# Side-chain changes in a nanobody designed against a rhodanese domain-containing protein

The target is a rhodanese domain-containing protein from Actinomycetota.

Target sequence: MKKVTTLTVVAISAIAMLTGCSSTNEAIKKVDPVKFSEVIAQPGVIILDVRTPEEFNAGHITNAININLEGSDFSSEVSKLDKNATVAVYCRSGNRSGVATDQMAEIGFTDMYDMQGGIVDWEAAGGPVVK

Starting nanobody, numbered sequentially: QVQLVESGGGSVQAGGSLRLSCAASGSTFGILSMGWYRQAPGKQRELVAAIYVIKGIKYADFVKGRFTISRDNAKNTVYLQMNSLKPEDTAVYYCKAVGARYLAPPDDYDYWGQGTQVTVSS

This is the structural model for those sequences.
Amino acid sequence: MKKVTTLTVVAISAIAMLTGCSSTNEAIKKVDPVKFSEVIAQPGVIILDVRTPEEFNAGHITNAININLEGSDFSSEVSKLDKNATVAVYCRSGNRSGVATDQMAEIGFTDMYDMQGGIVDWEAAGGPVVK
Amino acid sequence: QVQLVESGGGSVQAGGSLRLSCAASGSTFGILSMGWYRQAPGKQRELVAAIYVIKGIKYADFVKGRFTISRDNAKNTVYLQMNSLKPEDTAVYYCKAVGARYLAPPDDYDYWGQGTQVTVSS
């Protein structure tokens, strides 16, 4: 009975691993520009633009920080951010931010929003940009 | 694909009012903005008013408070209430919708109605 109880605890740990996989699926929420605008209005949200510096300087979302996904130092630069913070991530059209959020989830970020359609759809939806 | 059906155009005397409607149908889930453009003979098509899903209404300067754009989200319908109409408002009025790129082919997400004639006589 006591040894079977130990095996039951291991089975509970296996269930926790399955729950962990479900929690991994929840680390990244893919959202439209409307939901993205609601998320970034909350205090403490990090707004991350993963485009090139040239793209960023041509126009970006207010208070966004720029860490270039295609830069050789992307992983080290994003690791400086608070991994417990909510991070709202975007690029031009959504492709790079999908890659970025996948890598950030592996690093340990647990609460991320990835804007579908990127800044192109953000602007088409009336979202403001600054230079 | 999005189809736009305009209605409410017609003829009116100066100082009168018209209300344009534009109903969007089809794949309307991803519409990011809707608005009105107009084209008078010999002129380029110009913005009149637009309403965006995040925030904001934009009016052309010539509107000067005479027109009001509104949206019924449940019907995907945009209205343009046009008051104090002037002869220079005579034009074909076109509804425009802009769809999300991630839901449509990347090279064409602007949708236009067929246009409705507005004629304002002295």

All structures and effects described here are computational predictions, and none has been measured.

## Ser33 to Ile, Tyr52 to Lys, Ile54 to Thr

Predicted affinity falls sharply relative to the starting design, the initial reference. There, Ser33 in CDR1 grazes target Ala124 and Tyr52 in CDR2 lies against target Ala125 and Gly126. Ile54 contacts target Pro33, Val34, Ser37, Trp122, Ala125 and Gly127, with a main-chain hydrogen bond to Ala125. The variant has no reliable pose, plausibly because polar side chains suit this largely nonpolar patch poorly.

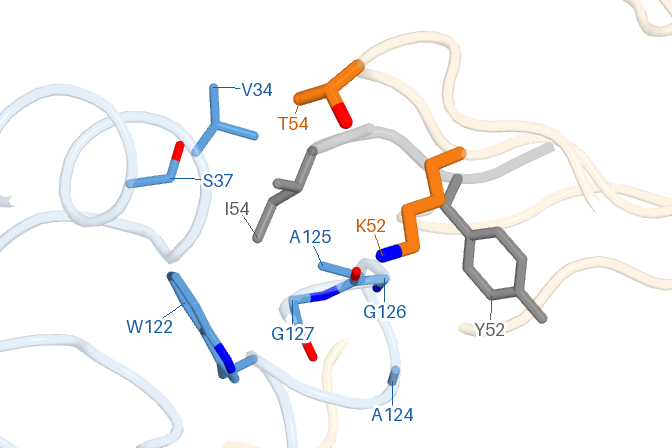
Ile54 to Thr and Tyr52 to Lys, overlaid on the reference pose near target Val34, Trp122 and Ala125, with old side chains gray, new ones orange and target residues blue. In every panel, a dashed line is a polar contact in that particular model; some don't hold up in repeat predictions, and the text doesn't count them.

## Leu32 to Ala, Ala100 to Thr, Tyr102 to Lys

This variant is far less likely to bind, by the model, and cannot be placed with confidence. In the reference, Leu32 of CDR1 covers target Asp121, Ala124 and Ala125. In CDR3, Ala100 brushes target Asp121 and Tyr102 rests on target Gln116 and Gly117. Shortening Leu32 and replacing the ring with a charged chain may both cost packing.

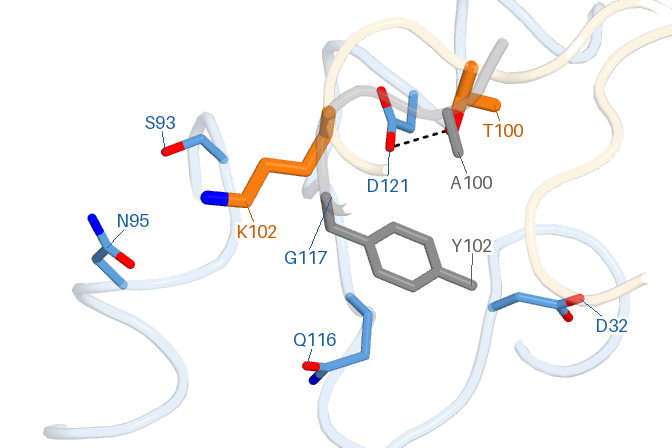
Tyr102 to Lys and Ala100 to Thr near target Gln116, Gly117 and Asp121.

## Ile54 to Val, Tyr102 to Ile

The pair is predicted to be tolerated, with no clear gain, and is not retained. Val54 keeps the main-chain bond and most contacts, losing target Ser37 and Trp122 but adding Gly126. Ile102 still meets target Gln116, though not Gly117. Branched hydrophobic side chains appear adequate at both positions.

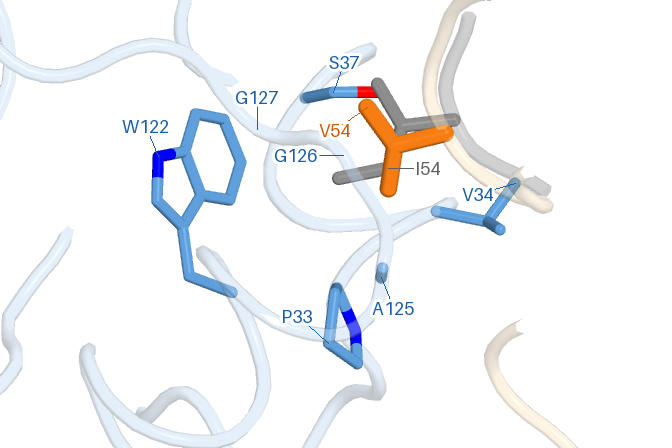
Ile54 to Val beside target Pro33, Val34, Trp122 and Ala125.

## Leu32 to Phe, Ile54 to His

Together these changes are predicted to impair binding severely, and no dependable pose emerges. Both replace aliphatic side chains that fit against target Ala125 and its neighbours. Rigid rings may fit poorly there, and histidine also adds polarity, but either change could be responsible.

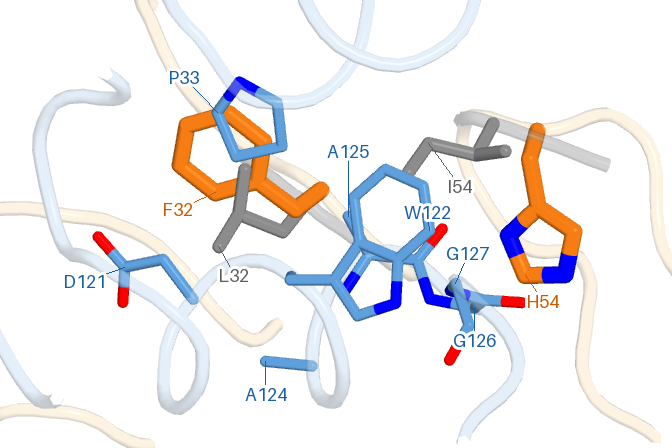
Ile54 to His and Leu32 to Phe, overlaid on the reference pose near target Pro33, Asp121 and Ala125.

## Tyr52 to Trp, Val53 to Leu, Val98 to Tyr

This combination is expected to reduce affinity. Trp52 preserves contact with target Ala125 and Gly126 and adds a hydrogen bond to the Ala124 backbone. However, Leu53 only skims target Val34 and Ala125, where valine packed, and Tyr98 loses valine's faint contact with Ala124. Binder Phe29 now reaches target Val31, Asp32 and Gln116, while binder Arg101 leaves target Val120. The larger side chains seem to shift the fit at a net cost.

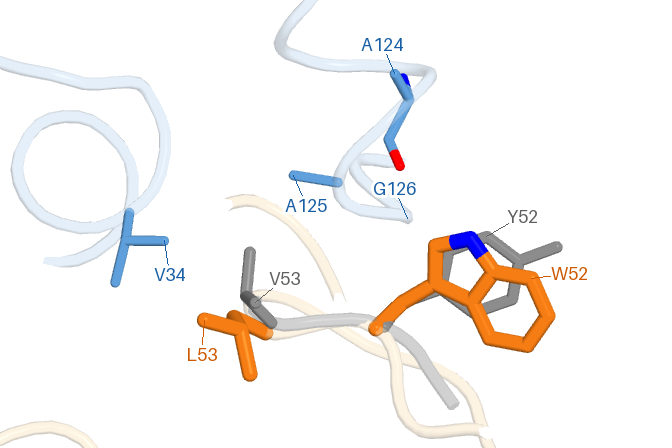
Tyr52 to Trp and Val53 to Leu beside target Val34 and Ala124 to Gly126.

## Ser33 to Asn, Lys55 to Leu

Predicted affinity rises, and this variant becomes the reference. Asn33 hydrogen-bonds to the backbone of target Ala124, which serine scarcely reached. In CDR2, Leu55 settles against target Gly126, which lysine only grazed, and the main chains of both Leu55 and Val53 gain hydrogen bonds to target Ala125. An amide suits exposed backbone and leucine can cover a glycine, so both changes may contribute.

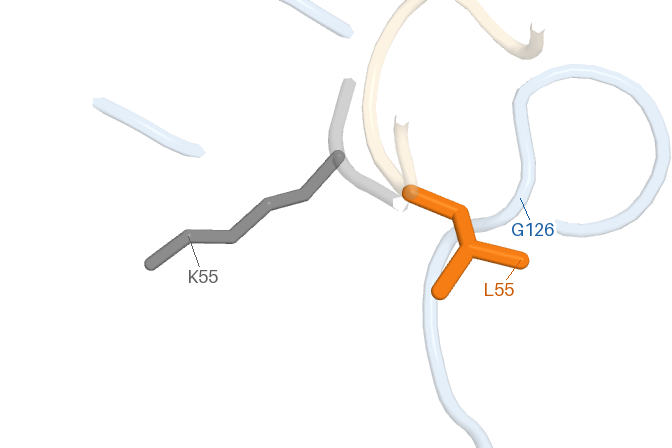
Lys55 to Leu beside target Gly126.

## Leu55 to Tyr, Gly99 to Ala

The model rates this variant less likely to bind. Tyr55 loses leucine's main-chain bond and makes only marginal contact with target Ala125 and Gly126. Ala99 in CDR3 loses glycine's slight contact with target Asp121. The poorer seating of position 55 is a plausible cause.

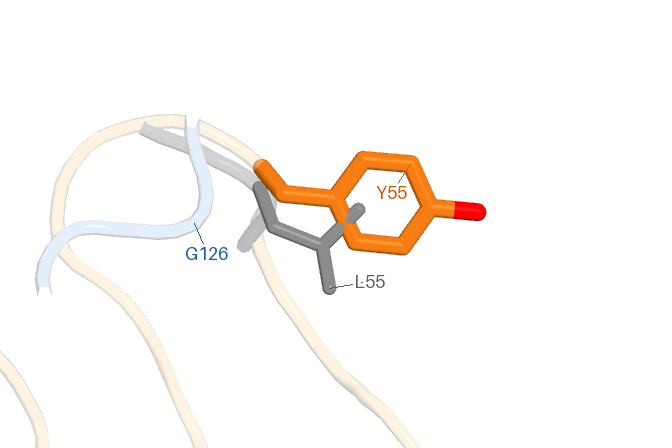
Leu55 to Tyr beside target Gly126.

## Tyr102 to Asp

This single change is predicted to be highly damaging and leaves the pose uncertain. In the current reference, Tyr102 contacts target Asp32, Gln116 and Gly117 and forms a backbone hydrogen bond to Asp121. Aspartate removes nonpolar surface and brings a negative charge near two target aspartates, probably adding repulsion to lost packing.

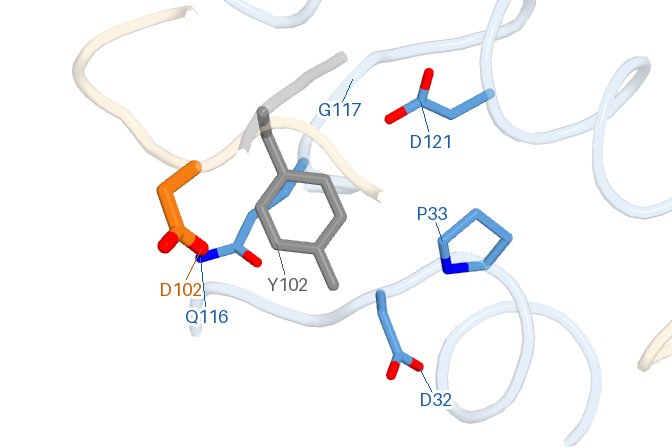
Tyr102 to Asp near target Asp32, Gln116, Gly117 and Asp121.

## Ile54 to Thr, Arg101 to Gln, Tyr102 to Lys

A large drop in affinity is predicted, with no convincing placement. In the reference, Arg101 of CDR3 packs against target Val120 and makes a backbone hydrogen bond to Asp121, despite lying near the like charge of target Arg92. Any relief of that repulsion by glutamine is insufficient here. Thr54 resembles the tolerated valine in shape, so its hydroxyl may be a liability, although Lys102 and Gln101 could also explain the loss.

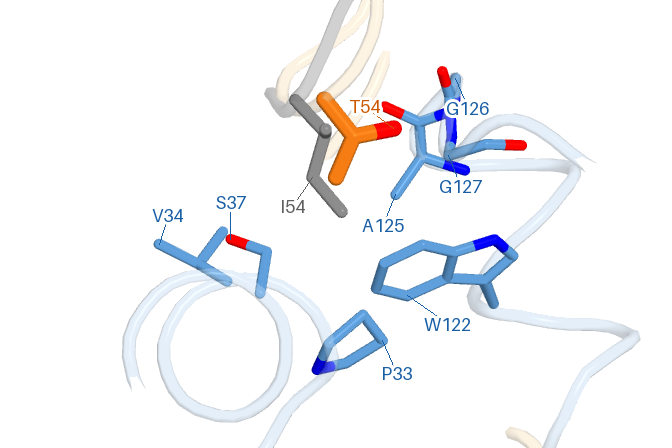
Ile54 to Thr, overlaid on the reference pose near target Pro33, Val34 and Trp122.

## Tyr52 to Phe, Ile54 to Gly, Arg101 to Met

These changes are expected to reduce affinity greatly, and the complex is not confidently modelled. Phe52 retains the ring that lay on target Ala125 and Gly126, and Met101 retains a long chain that could meet target Val120. Gly54 removes the side chain spanning target Pro33, Val34 and Trp122, making it the likeliest cause, though it is not tested alone.

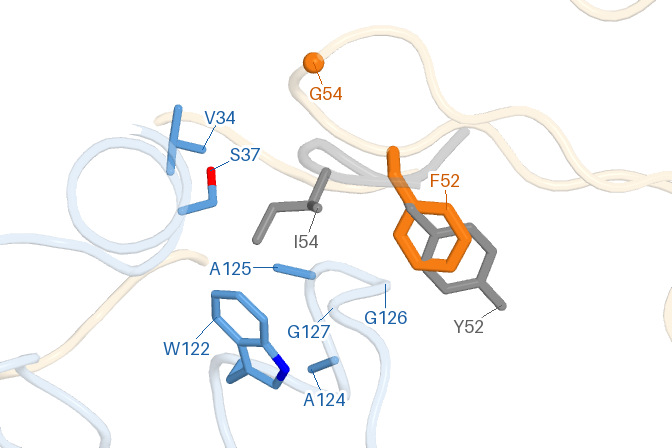
Ile54 to Gly and Tyr52 to Phe, overlaid on the reference pose near target Val34, Trp122 and Ala125.

## Phe29 to Ser

This CDR1 change is predicted to improve binding and is carried into the reference. Neither residue makes lasting contact with the target, so the contacts do not explain the gain.

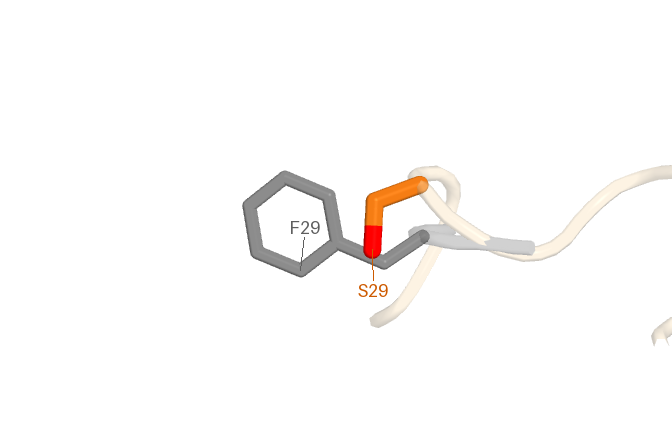
Phe29 to Ser, with no target residue close enough to draw.

## Ile57 to Pro

Predicted affinity is essentially unchanged, and the reference stands. This CDR2 position has no stable target contact with either residue, and the loop appears to accommodate proline's restricted backbone.

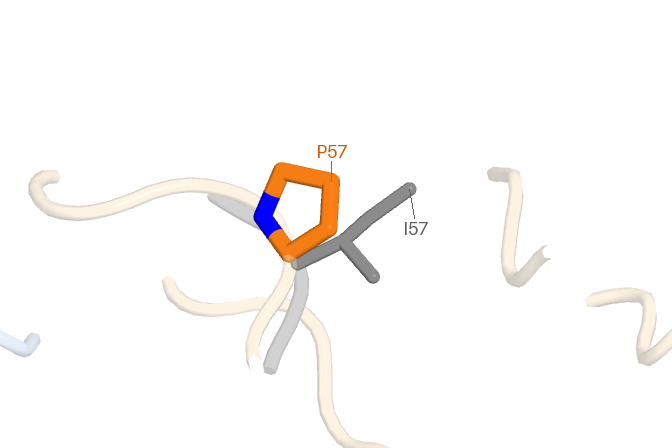
Ile57 to Pro, with no target residue within drawing range.

## Asn33 to Leu, Tyr52 to Val, Val53 to Ala

By the model, binding becomes much less likely, and no trustworthy pose is found. Leucine cannot reproduce asparagine's hydrogen bond to target Ala124. The smaller Val52 and Ala53 offer less surface to target Val34, Ala125 and Gly126. Several neighbouring interactions are probably weakened at once.

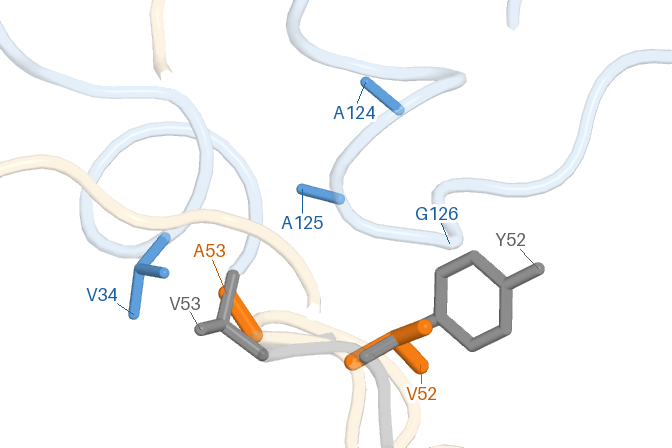
Tyr52 to Val and Val53 to Ala near target Val34, Ala125 and Gly126.

## Leu32 to Ala, Val53 to Gln, Ile54 to Lys

The set is predicted to be severely damaging, and the nanobody adopts a different pose. Ala32 and Gln53 make no persistent target contact, while Lys54 meets target Lys30 in place of the patch around Trp122 and Ala125. Removing three hydrophobic side chains probably leaves too little to hold the original arrangement.

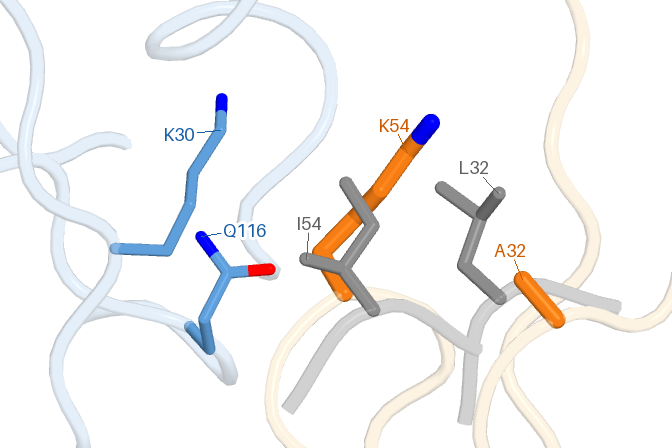
Ile54 to Lys and Leu32 to Ala, with the earlier binder overlaid on the new pose and target Lys30 and Gln116 shown.

## Leu55 to Lys, Pro105 to Asp

Predicted affinity falls. The restored Lys55 only brushes target Ala125 and Gly126, whereas leucine packed against Gly126. New contacts from binder Tyr52 to target Ala124 and binder Ile54 to target Ser37 do not compensate. This is consistent with a preference for Leu55, although Asp105 in CDR3, which like proline makes no regular target contact, could act indirectly.

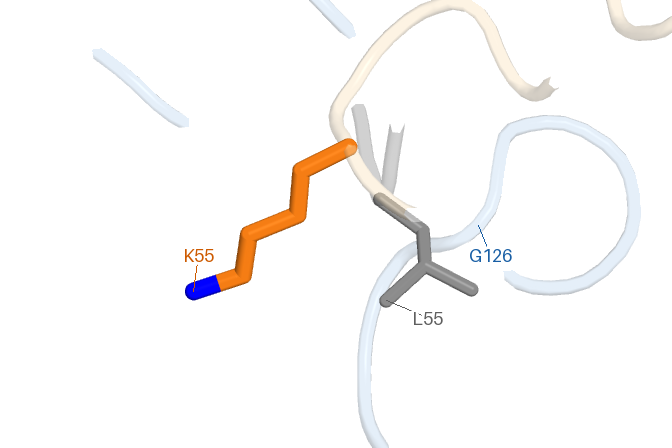
Leu55 to Lys beside target Gly126.

## Ile57 to Pro, Val98 to Thr, Gly99 to Arg

This variant is predicted to be advantageous and becomes the reference. Pro57 stays clear of the target, Thr98 grazes target Ala124 as valine did, and Arg99 loses glycine's faint contact with target Asp121. Binder Tyr102 regains its backbone hydrogen bond to Asp121, absent from the preceding reference. Because Pro57 alone was neutral, the CDR3 changes may help by adjusting the loop, though no new side-chain contact accounts for the gain.

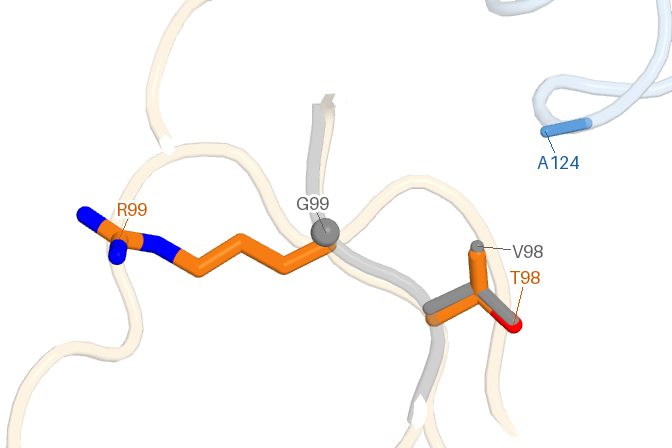
Val98 to Thr and Gly99 to Arg, with target Ala124.

## Thr98 to Asp

This change is predicted to impair binding and is not kept. Aspartate loses the light contact with target Ala124. So small a loss may not be the whole explanation, and a negative charge may be unfavourable against a helix bearing target Asp121.

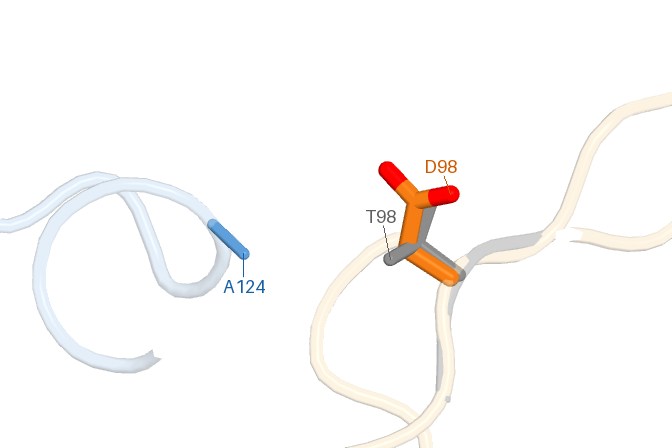
Thr98 to Asp near target Ala124.

## Final design and side-chain preferences

The best design carries Phe29 to Ser, Ser33 to Asn, Lys55 to Leu, Ile57 to Pro, Val98 to Thr and Gly99 to Arg. Its interface is confidently modelled, and it is far more likely to bind than the starting design, by the model.

Final sequence: QVQLVESGGGSVQAGGSLRLSCAASGSTSGILNMGWYRQAPGKQRELVAAIYVILGPKYADFVKGRFTISRDNAKNTVYLQMNSLKPEDTAVYYCKATRARYLAPPDDYDYWGQGTQVTVSS

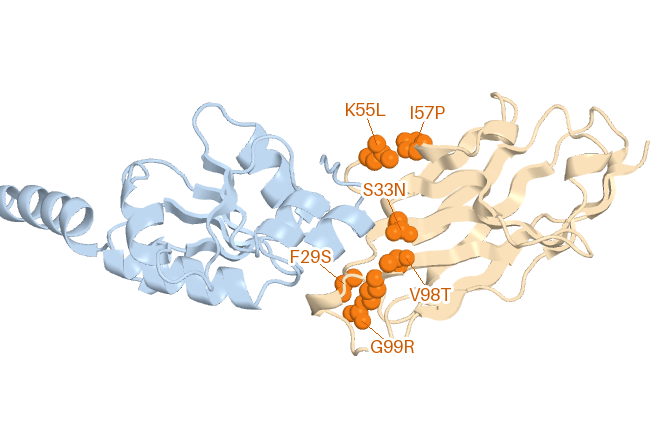
The final complex, with the target pale blue, the binder pale orange and side chains that differ from the start as orange spheres.

The predictions favor close nonpolar packing and backbone hydrogen bonds around target Val120 to Gly127 and the adjacent Pro33 and Val34. In CDR2, they favor Tyr52, a compact Val53, isoleucine or valine at 54, and Leu55, with the main chains of 53 and 54 bonding to target Ala125. In CDR1, Leu32 covers the target helix, Asn33 bonds to its backbone, and serine is preferred over phenylalanine at 29. In CDR3, Arg101 and Tyr102 engage target Gln116, Gly117, Val120 and Asp121, and isoleucine is tolerated at 102 alongside Val54.

The clearest thing to avoid, by the model, is aspartate at binder position 102 or 98. Variants with polar residues or glycine at 54, alanine or phenylalanine at 32, or lysine at 102 also fare poorly, though that evidence comes only from combined changes.